Q: What surface of the target does the binder cover?

A: The target is a DUF190 domain-containing protein from Chloroflexota. The binder, a nanobody, covers one side of a helix, a neighbouring strand and the loop joining them.

Q: Here is the target sequence: MIIQTCKGKRIRIFIGEAQEWHGKPLYRAIVEAVQQHGAAGATVMRGIEGFGPEHHLSTERLPDISENLPILIDIIERTDRVEALLPLLDGMVQRGMITVTSVEIISKKQY

And here is the starting nanobody: EVQLVESGGGLVQAGGSLRLFCAASGFTDDYYTTAWLRQAPGKRREWVADINTFGRTNYADSVKDRFTISRDNAKNTVSLQMNSLKPEDTAIYFCARAEIIIAGGFRPPLGLYDYWGQGTQVTVSS

Structure prediction before any mutation:
Amino acid sequence: MIIQTCKGKRIRIFIGEAQEWHGKPLYRAIVEAVQQHGAAGATVMRGIEGFGPEHHLSTERLPDISENLPILIDIIERTDRVEALLPLLDGMVQRGMITVTSVEIISKKQY
Amino acid sequence: EVQLVESGGGLVQAGGSLRLFCAASGFTDDYYTTAWLRQAPGKRREWVADINTFGRTNYADSVKDRFTISRDNAKNTVSLQMNSLKPEDTAIYFCARAEIIIAGGFRPPLGLYDYWGQGTQVTVSS
Repeated sequence: MIIQTCKGKRIRIFIGEAQEWHGKPLYRAIVEAVQQHGAAGATVMRGIEGFGPEHHLSTERLPDISENLPILIDIIERTDRVEALLPLLDGMVQRGMITVTSVEIISKKQY
Repeated sequence: EVQLVESGGGLVQAGGSLRLFCAASGFTDDYYTTAWLRQAPGKRREWVADINTFGRTNYADSVKDRFTISRDNAKNTVSLQMNSLKPEDTAIYFCARAEIIIAGGFRPPLGLYDYWGQGTQVTVSS
């Protein structure tokens, strides 16, 4: 077994489900943009309940206010590749925040 | 060892201009947001403007079009150009830093700022 590590970043994007980018859901546009830049992957998670920058509670337990649930997008990428990706993501996210955390990426080669 | 130091405060007449500076030292993170906040006597601390690592800026409505936040990466400073000053702009101005990228439409709670300067007084006379 060969264990390799490299320095990476975990990018987390906090937006609302109802946000759009050129007529499509912003979360979908972000995944597409990240894929086009050759990133290893992105995971979209929909929150059941939360509130964002507008300070209004959104919850799927109350259908009248469930239209803009919180979305978290989780991306792990090598540090050297993050430089090109983050400015693009900053430009797409007009309302929300992006957190960036250093990680060690561990890969194993099976025999 | 991390430090934020404000400077440039003072007394200015209404309609005048003033430029504040926030010098940062000891920081090693690459992705952050630097903000200016202010506190008038007897009032709670309020957010004024911020700028993130990528140069994206946001402003409170009360200062929009009058204040400009900018940064100089070579000098590791963030500045706030304040024009058309009014007596209601009188306050202690604080530089603060959060280790997150704020993209807009978000007014962070004060607890998100991990680092604060000591503040600089701005007084606008009528």

How should I read the results?

A: The structures and binding effects may be plausible, but all are computed rather than measured. Numbering runs sequentially along each chain, without an antibody scheme. Each mutant carries one substitution in the binder and is compared with the baseline, the best design so far.

Q: Could p.Phe106Ile, in CDR3, weaken the interaction?

A: Unlikely; it is predicted to stay similar. Phenylalanine rests against target Pro53, while isoleucine also reaches Gly96 and Met97. The wider contact brings no clear benefit, so the baseline stands.

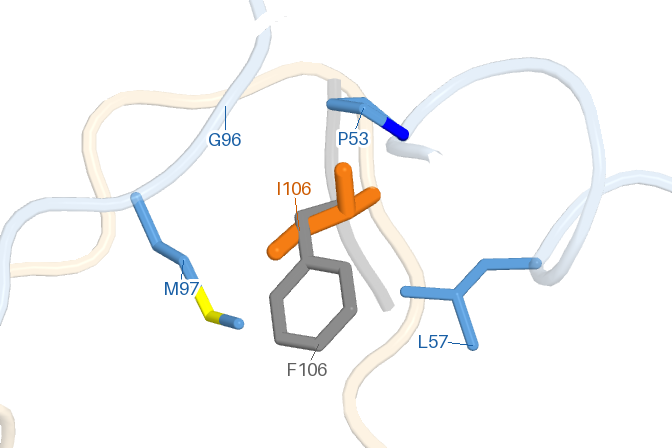
Binder p.Phe106Ile is shown with the old side chain gray, the new one orange, and target Pro53, Leu57, Gly96 and Met97 blue. Throughout, dashed lines are the polar contacts of just the one model drawn; only those that persist from model to model count as bonds in the text.

Q: How does p.Ile100Gly, also in CDR3, compare with the baseline in affinity?

A: It is predicted to outperform it by far, and becomes the baseline. Isoleucine lies against target Thr99, whereas glycine makes a backbone hydrogen bond with target Val100. The backbone bond to target Ile98 passes from binder Ile101 to Ile102, Ile101 moves onto target Met97, and binder Ala103 loses its bond to target Gly96. Removing the side chain seems to let CDR3 pair with the strand in a better register.

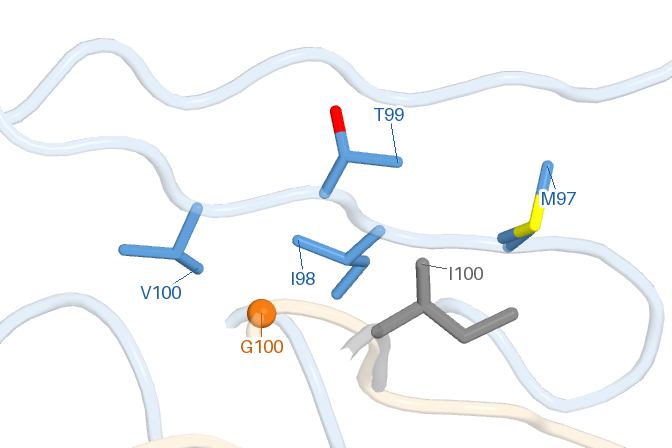
Binder p.Ile100Gly is shown beside target Met97, Ile98, Thr99 and Val100.

Q: Is p.Tyr31Arg, in CDR1, bad news for binding?

A: Yes, very bad news in the prediction, so tyrosine stays. Its ring covers target Leu86 and Val100, a hydrophobic patch spanning helix and strand. A charged side chain probably suits that patch poorly, but the mutant cannot be placed reliably, so its contacts are unknown.

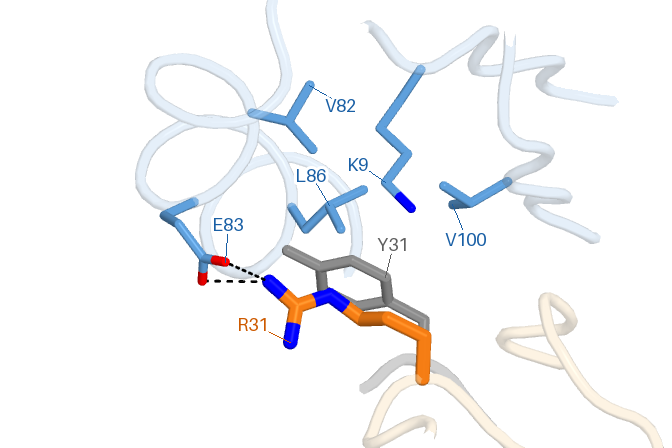
Binder p.Tyr31Arg is shown near target Val82, Glu83, Leu86 and Val100.

Q: What happens to binding if we go with p.Leu112Ile in CDR3?

A: Predicted binding is roughly unchanged, and leucine stays. Either side chain only grazes target Met97, so moving the branch point probably matters little.

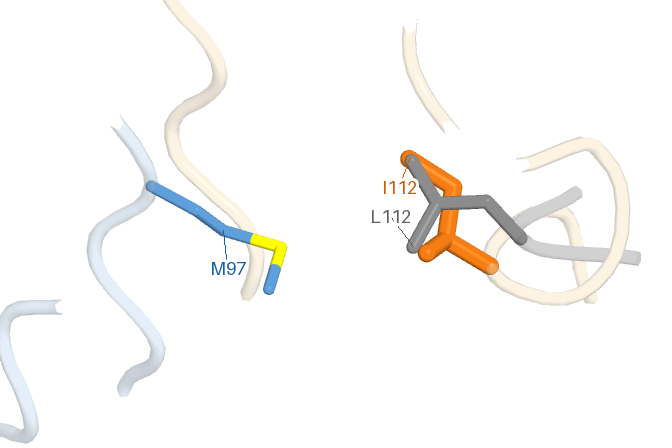
Binder p.Leu112Ile is shown with target Met97.

Q: Does the CDR3 mutant p.Phe106Tyr retain less affinity than the baseline?

A: No, it is expected to retain about the same, and is not kept. In this baseline phenylalanine meets target Pro53, Gly96 and Met97, and so does tyrosine. Binder Leu112 settles against target Met97, but neither that nor the added hydroxyl brings an evident gain.

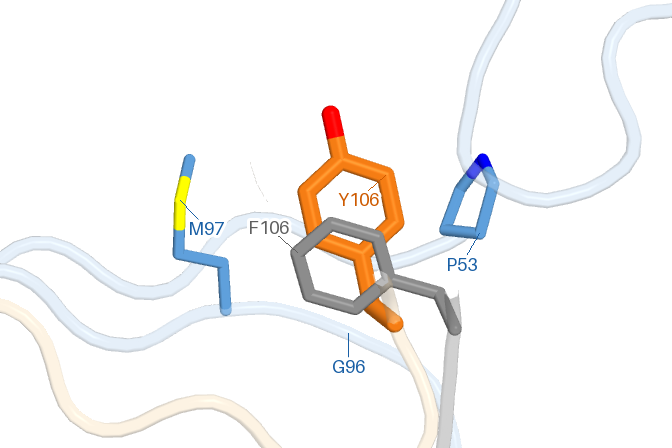
Binder p.Phe106Tyr is shown with target Pro53, Gly96 and Met97.

Q: Could p.Arg56Val, in CDR2, weaken the interaction?

A: Yes, it is predicted to weaken it. Arginine lies along target Asp90 in the helix, forming a salt bridge with its side chain and a hydrogen bond with its backbone. Short, uncharged valine hardly reaches that residue, which likely explains the loss. Arginine stays.

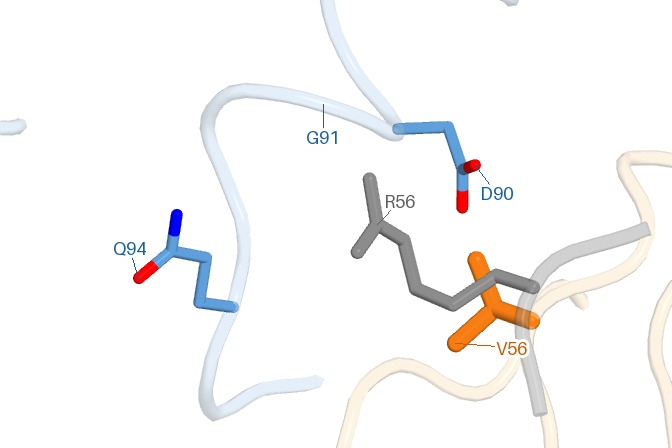
Binder p.Arg56Val is shown near target Asp90, Gly91 and Gln94.

Q: How does p.Pro108Leu, in CDR3, compare with the baseline?

A: It outperforms it in predicted affinity and is carried forward. Proline has no lasting contact with the target, while leucine sits against target Met97. Binder Gly104 also gains a backbone bond to target Arg95. The hydrophobic contact may help, as may freeing the loop from proline's rigid ring.

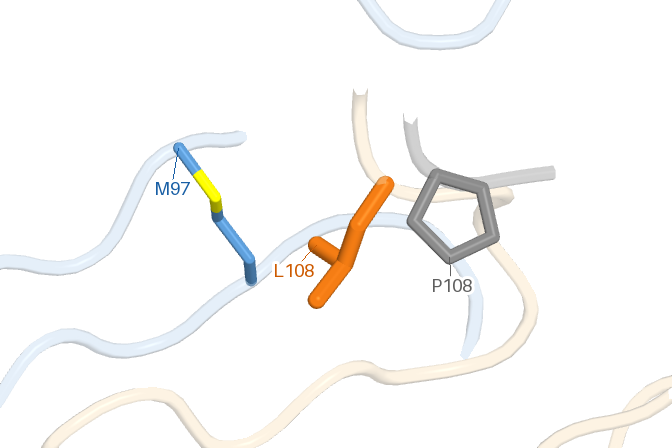
Binder p.Pro108Leu is shown with target Met97.

Q: Is p.Ile101Met, in CDR3, bad news for binding?

A: Yes, the prediction is weaker binding, so isoleucine stays. It only brushes target Met97, Ile98 and Thr99, whereas methionine presses on Thr99. Binder Ile102 also gains contact with target Ile98, and binder Gly105 a backbone bond to target Gln94. These gains do not explain the decline; perhaps a branched side chain holds the loop's shape better.

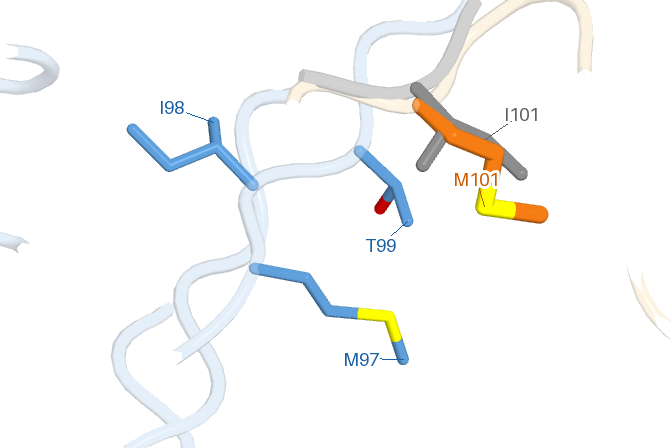
Binder p.Ile101Met is shown beside target Met97, Ile98 and Thr99.

Q: What happens if we go with p.Gly100Val in CDR3?

A: Modelled binding gets much weaker, and glycine stays. Valine contacts target Met97 and Thr99 in place of the backbone bond to target Val100. The bond to target Ile98 reverts from binder Ile102 to Ile101, and binder Gly104 loses its bond to target Arg95. This resembles the starting arrangement, suggesting that a branched side chain here forces the less favorable register.

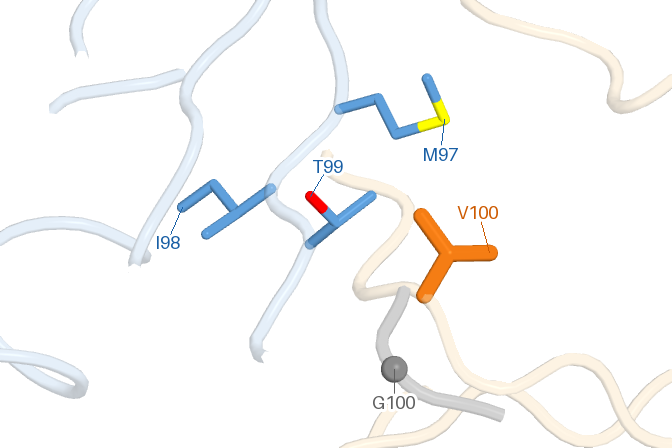
Binder p.Gly100Val is shown with target Met97, Ile98 and Thr99, the old binder laid onto the new pose.

Q: Does p.Phe54Ile, in CDR2, retain less affinity than the baseline?

A: Yes, far less by prediction, so phenylalanine stays. Both side chains lie on target Leu86, Pro87 and Asp90, and binder Ile102 even gains contact with target Ile98. The contacts alone do not account for the drop, though a flat ring may cover this helix face more snugly.

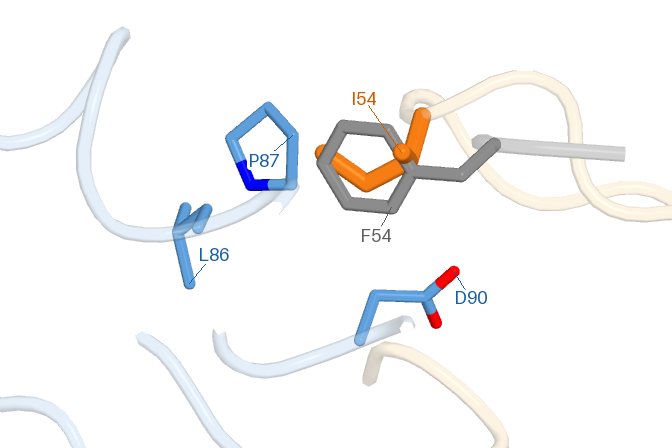
Binder p.Phe54Ile is shown with target Leu86, Pro87 and Asp90.

Q: Could p.Gly104Gln, in CDR3, weaken the interaction?

A: Yes, it is expected to, and glycine stays. Its backbone bonds to target Arg95 and Gly96. Glutamine keeps only the Gly96 bond and leans on target Gln94. The binder shifts, and its Arg56 rests on target Asp90 but loses the bond to that residue's backbone. The long side chain may not fit without displacing the nanobody.

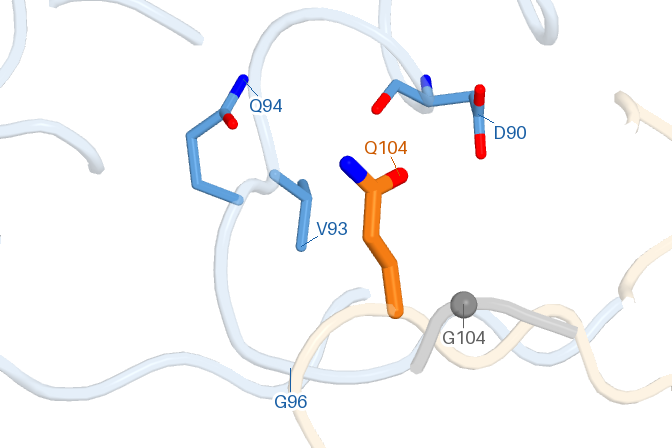
Binder p.Gly104Gln is shown near target Asp90, Val93, Gln94 and Gly96.

Q: How does p.Thr34Asp, in CDR1, compare with the baseline?

A: It matches it closely in computed affinity and is not adopted. Neither residue makes steady contact with the target, which is probably why the added charge goes unnoticed.

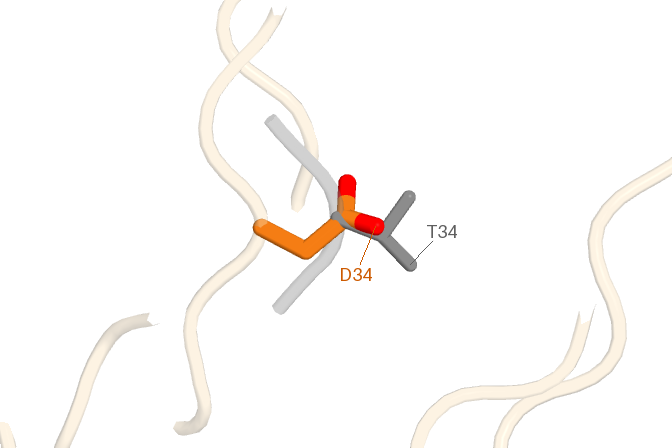
Binder p.Thr34Asp is shown with no target residue close enough to draw.

Q: Is p.Ile101Val, in CDR3, bad news for binding?

A: No, it is predicted to be neither good nor bad, so the baseline holds. Like isoleucine, valine skims target Met97, Ile98 and Thr99, and binder Leu112 gains contact with Met97. Since valine is tolerated and methionine is not, branching next to the backbone, which favors an extended chain, may matter more than reach.

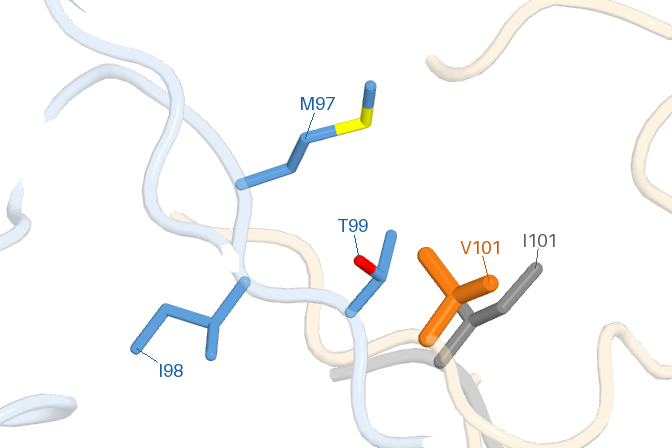
Binder p.Ile101Val is shown beside target Met97, Ile98 and Thr99.

Q: What happens if we go with p.Phe106Ile on the present baseline?

A: Predicted binding improves, and this mutant becomes the baseline. Phenylalanine touches target Pro53, Gly96 and Met97; isoleucine trades Pro53 for Arg95, in the loop leading into the strand. The same substitution is neutral in the starting design, so its value probably depends on the CDR3 arrangement that comes with Gly100 and Leu108. Their separate contributions cannot be told apart.

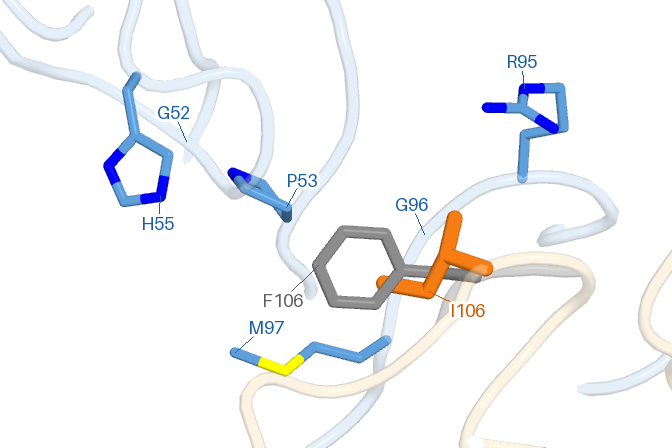
Binder p.Phe106Ile is shown near target Pro53, Arg95, Gly96 and Met97.

Q: Does p.Asn52Asp, in CDR2, retain less affinity than the baseline?

A: Yes, it is computed to retain far less, and asparagine stays. Its amide hydrogen-bonds to target Asp90. Aspartate has nearly the same shape but puts a negative charge beside another, probably turning attraction into repulsion. A new contact between binder Ile101 and target Met97 does not compensate.

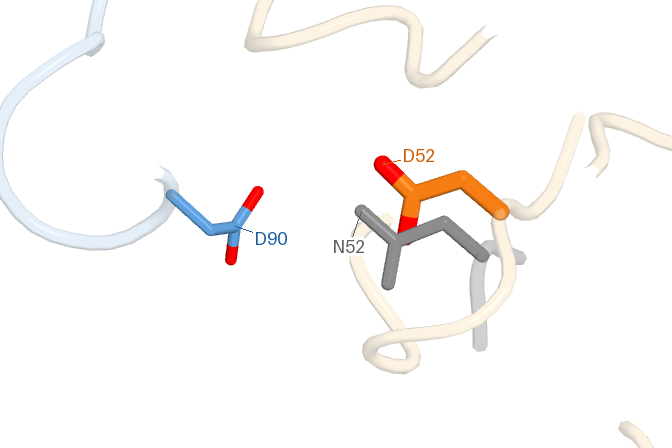
Binder p.Asn52Asp is shown with target Asp90.

Q: Could p.Asn52Tyr, at the same position, weaken the interaction?

A: Yes, it is predicted to weaken it greatly, so asparagine stays again. Tyrosine loses the bond to target Asp90 and finds no stable partner. Binder Gly104 also loses its bond to target Arg95, although binder Ile101 and Ile102 gain contact with target Met97 and Leu86, respectively. Together, the two mutants suggest a need for a compact hydrogen-bond donor.

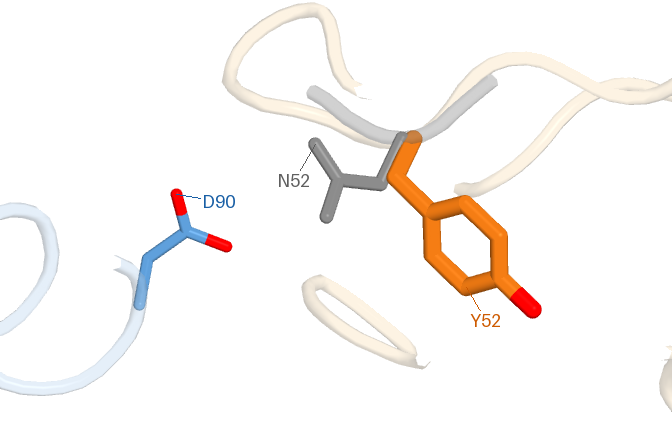
Binder p.Asn52Tyr is shown with target Asp90.

Q: How does p.Gly104Thr, in CDR3, compare with the baseline?

A: It matches it closely in predicted affinity, and glycine stays. Threonine keeps the backbone bonds to target Arg95 and Gly96, nestles against Asp90 and Val93, and adds hydrogen bonds to the backbones of Val93 and Gly96. Why these additions bring no gain is unclear. The contrast with glutamine suggests that a side chain is tolerated if the backbone pairing survives.

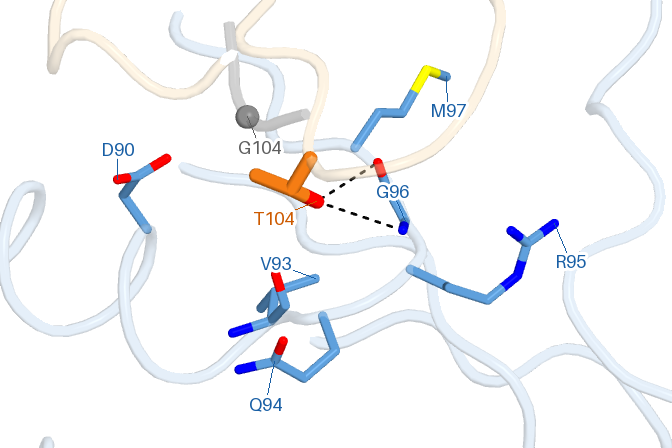
Binder p.Gly104Thr is shown near target Asp90, Val93, Arg95 and Gly96.

Q: Which design comes out best overall?

A: The one carrying p.Ile100Gly, p.Pro108Leu and p.Phe106Ile. It is predicted to bind far better than the starting nanobody, and its interface is modelled with confidence.

Its sequence is: EVQLVESGGGLVQAGGSLRLFCAASGFTDDYYTTAWLRQAPGKRREWVADINTFGRTNYADSVKDRFTISRDNAKNTVSLQMNSLKPEDTAIYFCARAEGIIAGGIRLPLGLYDYWGQGTQVTVSS

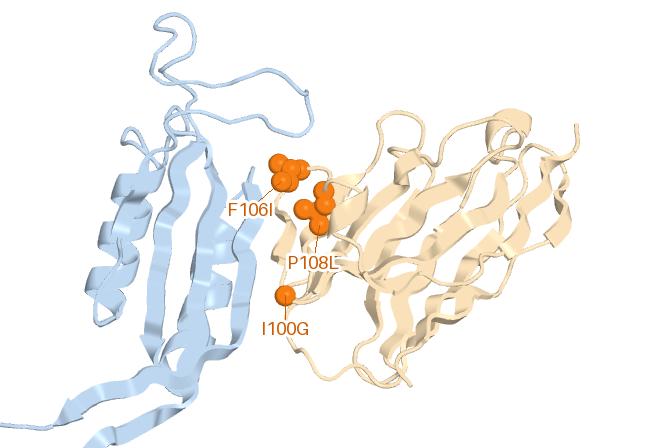
The whole final complex is shown with the target pale blue, the binder pale orange and the side chains that differ from the start as orange spheres.

Q: What does this target want from a binder?

A: Along the target's strand and adjoining loop, the predictions favor backbone pairing: binder Gly100 with target Val100, binder Ile102 with target Ile98, and binder Gly104 with target Arg95 and Gly96. In the binder, that goes with glycine at 100, isoleucine or valine at 101, and glycine or threonine at 104. Aliphatic side chains, Ile106 and Leu108, are favored around target Met97.

On the helix, they favor aromatic rings, with binder Tyr31 over target Leu86 and the strand's Val100, and binder Phe54 over target Leu86 and Pro87. Target Asp90 is best met by a small donor and a positive charge, binder Asn52 and Arg56.

They disfavor isoleucine or valine at binder position 100, methionine at 101, glutamine at 104, giving up either ring or the salt bridge, and an acidic or bulky residue at 52. Extra contacts alone are a poor guide: the predictions favor designs that preserve both the backbone pairing and the polar partners of target Asp90.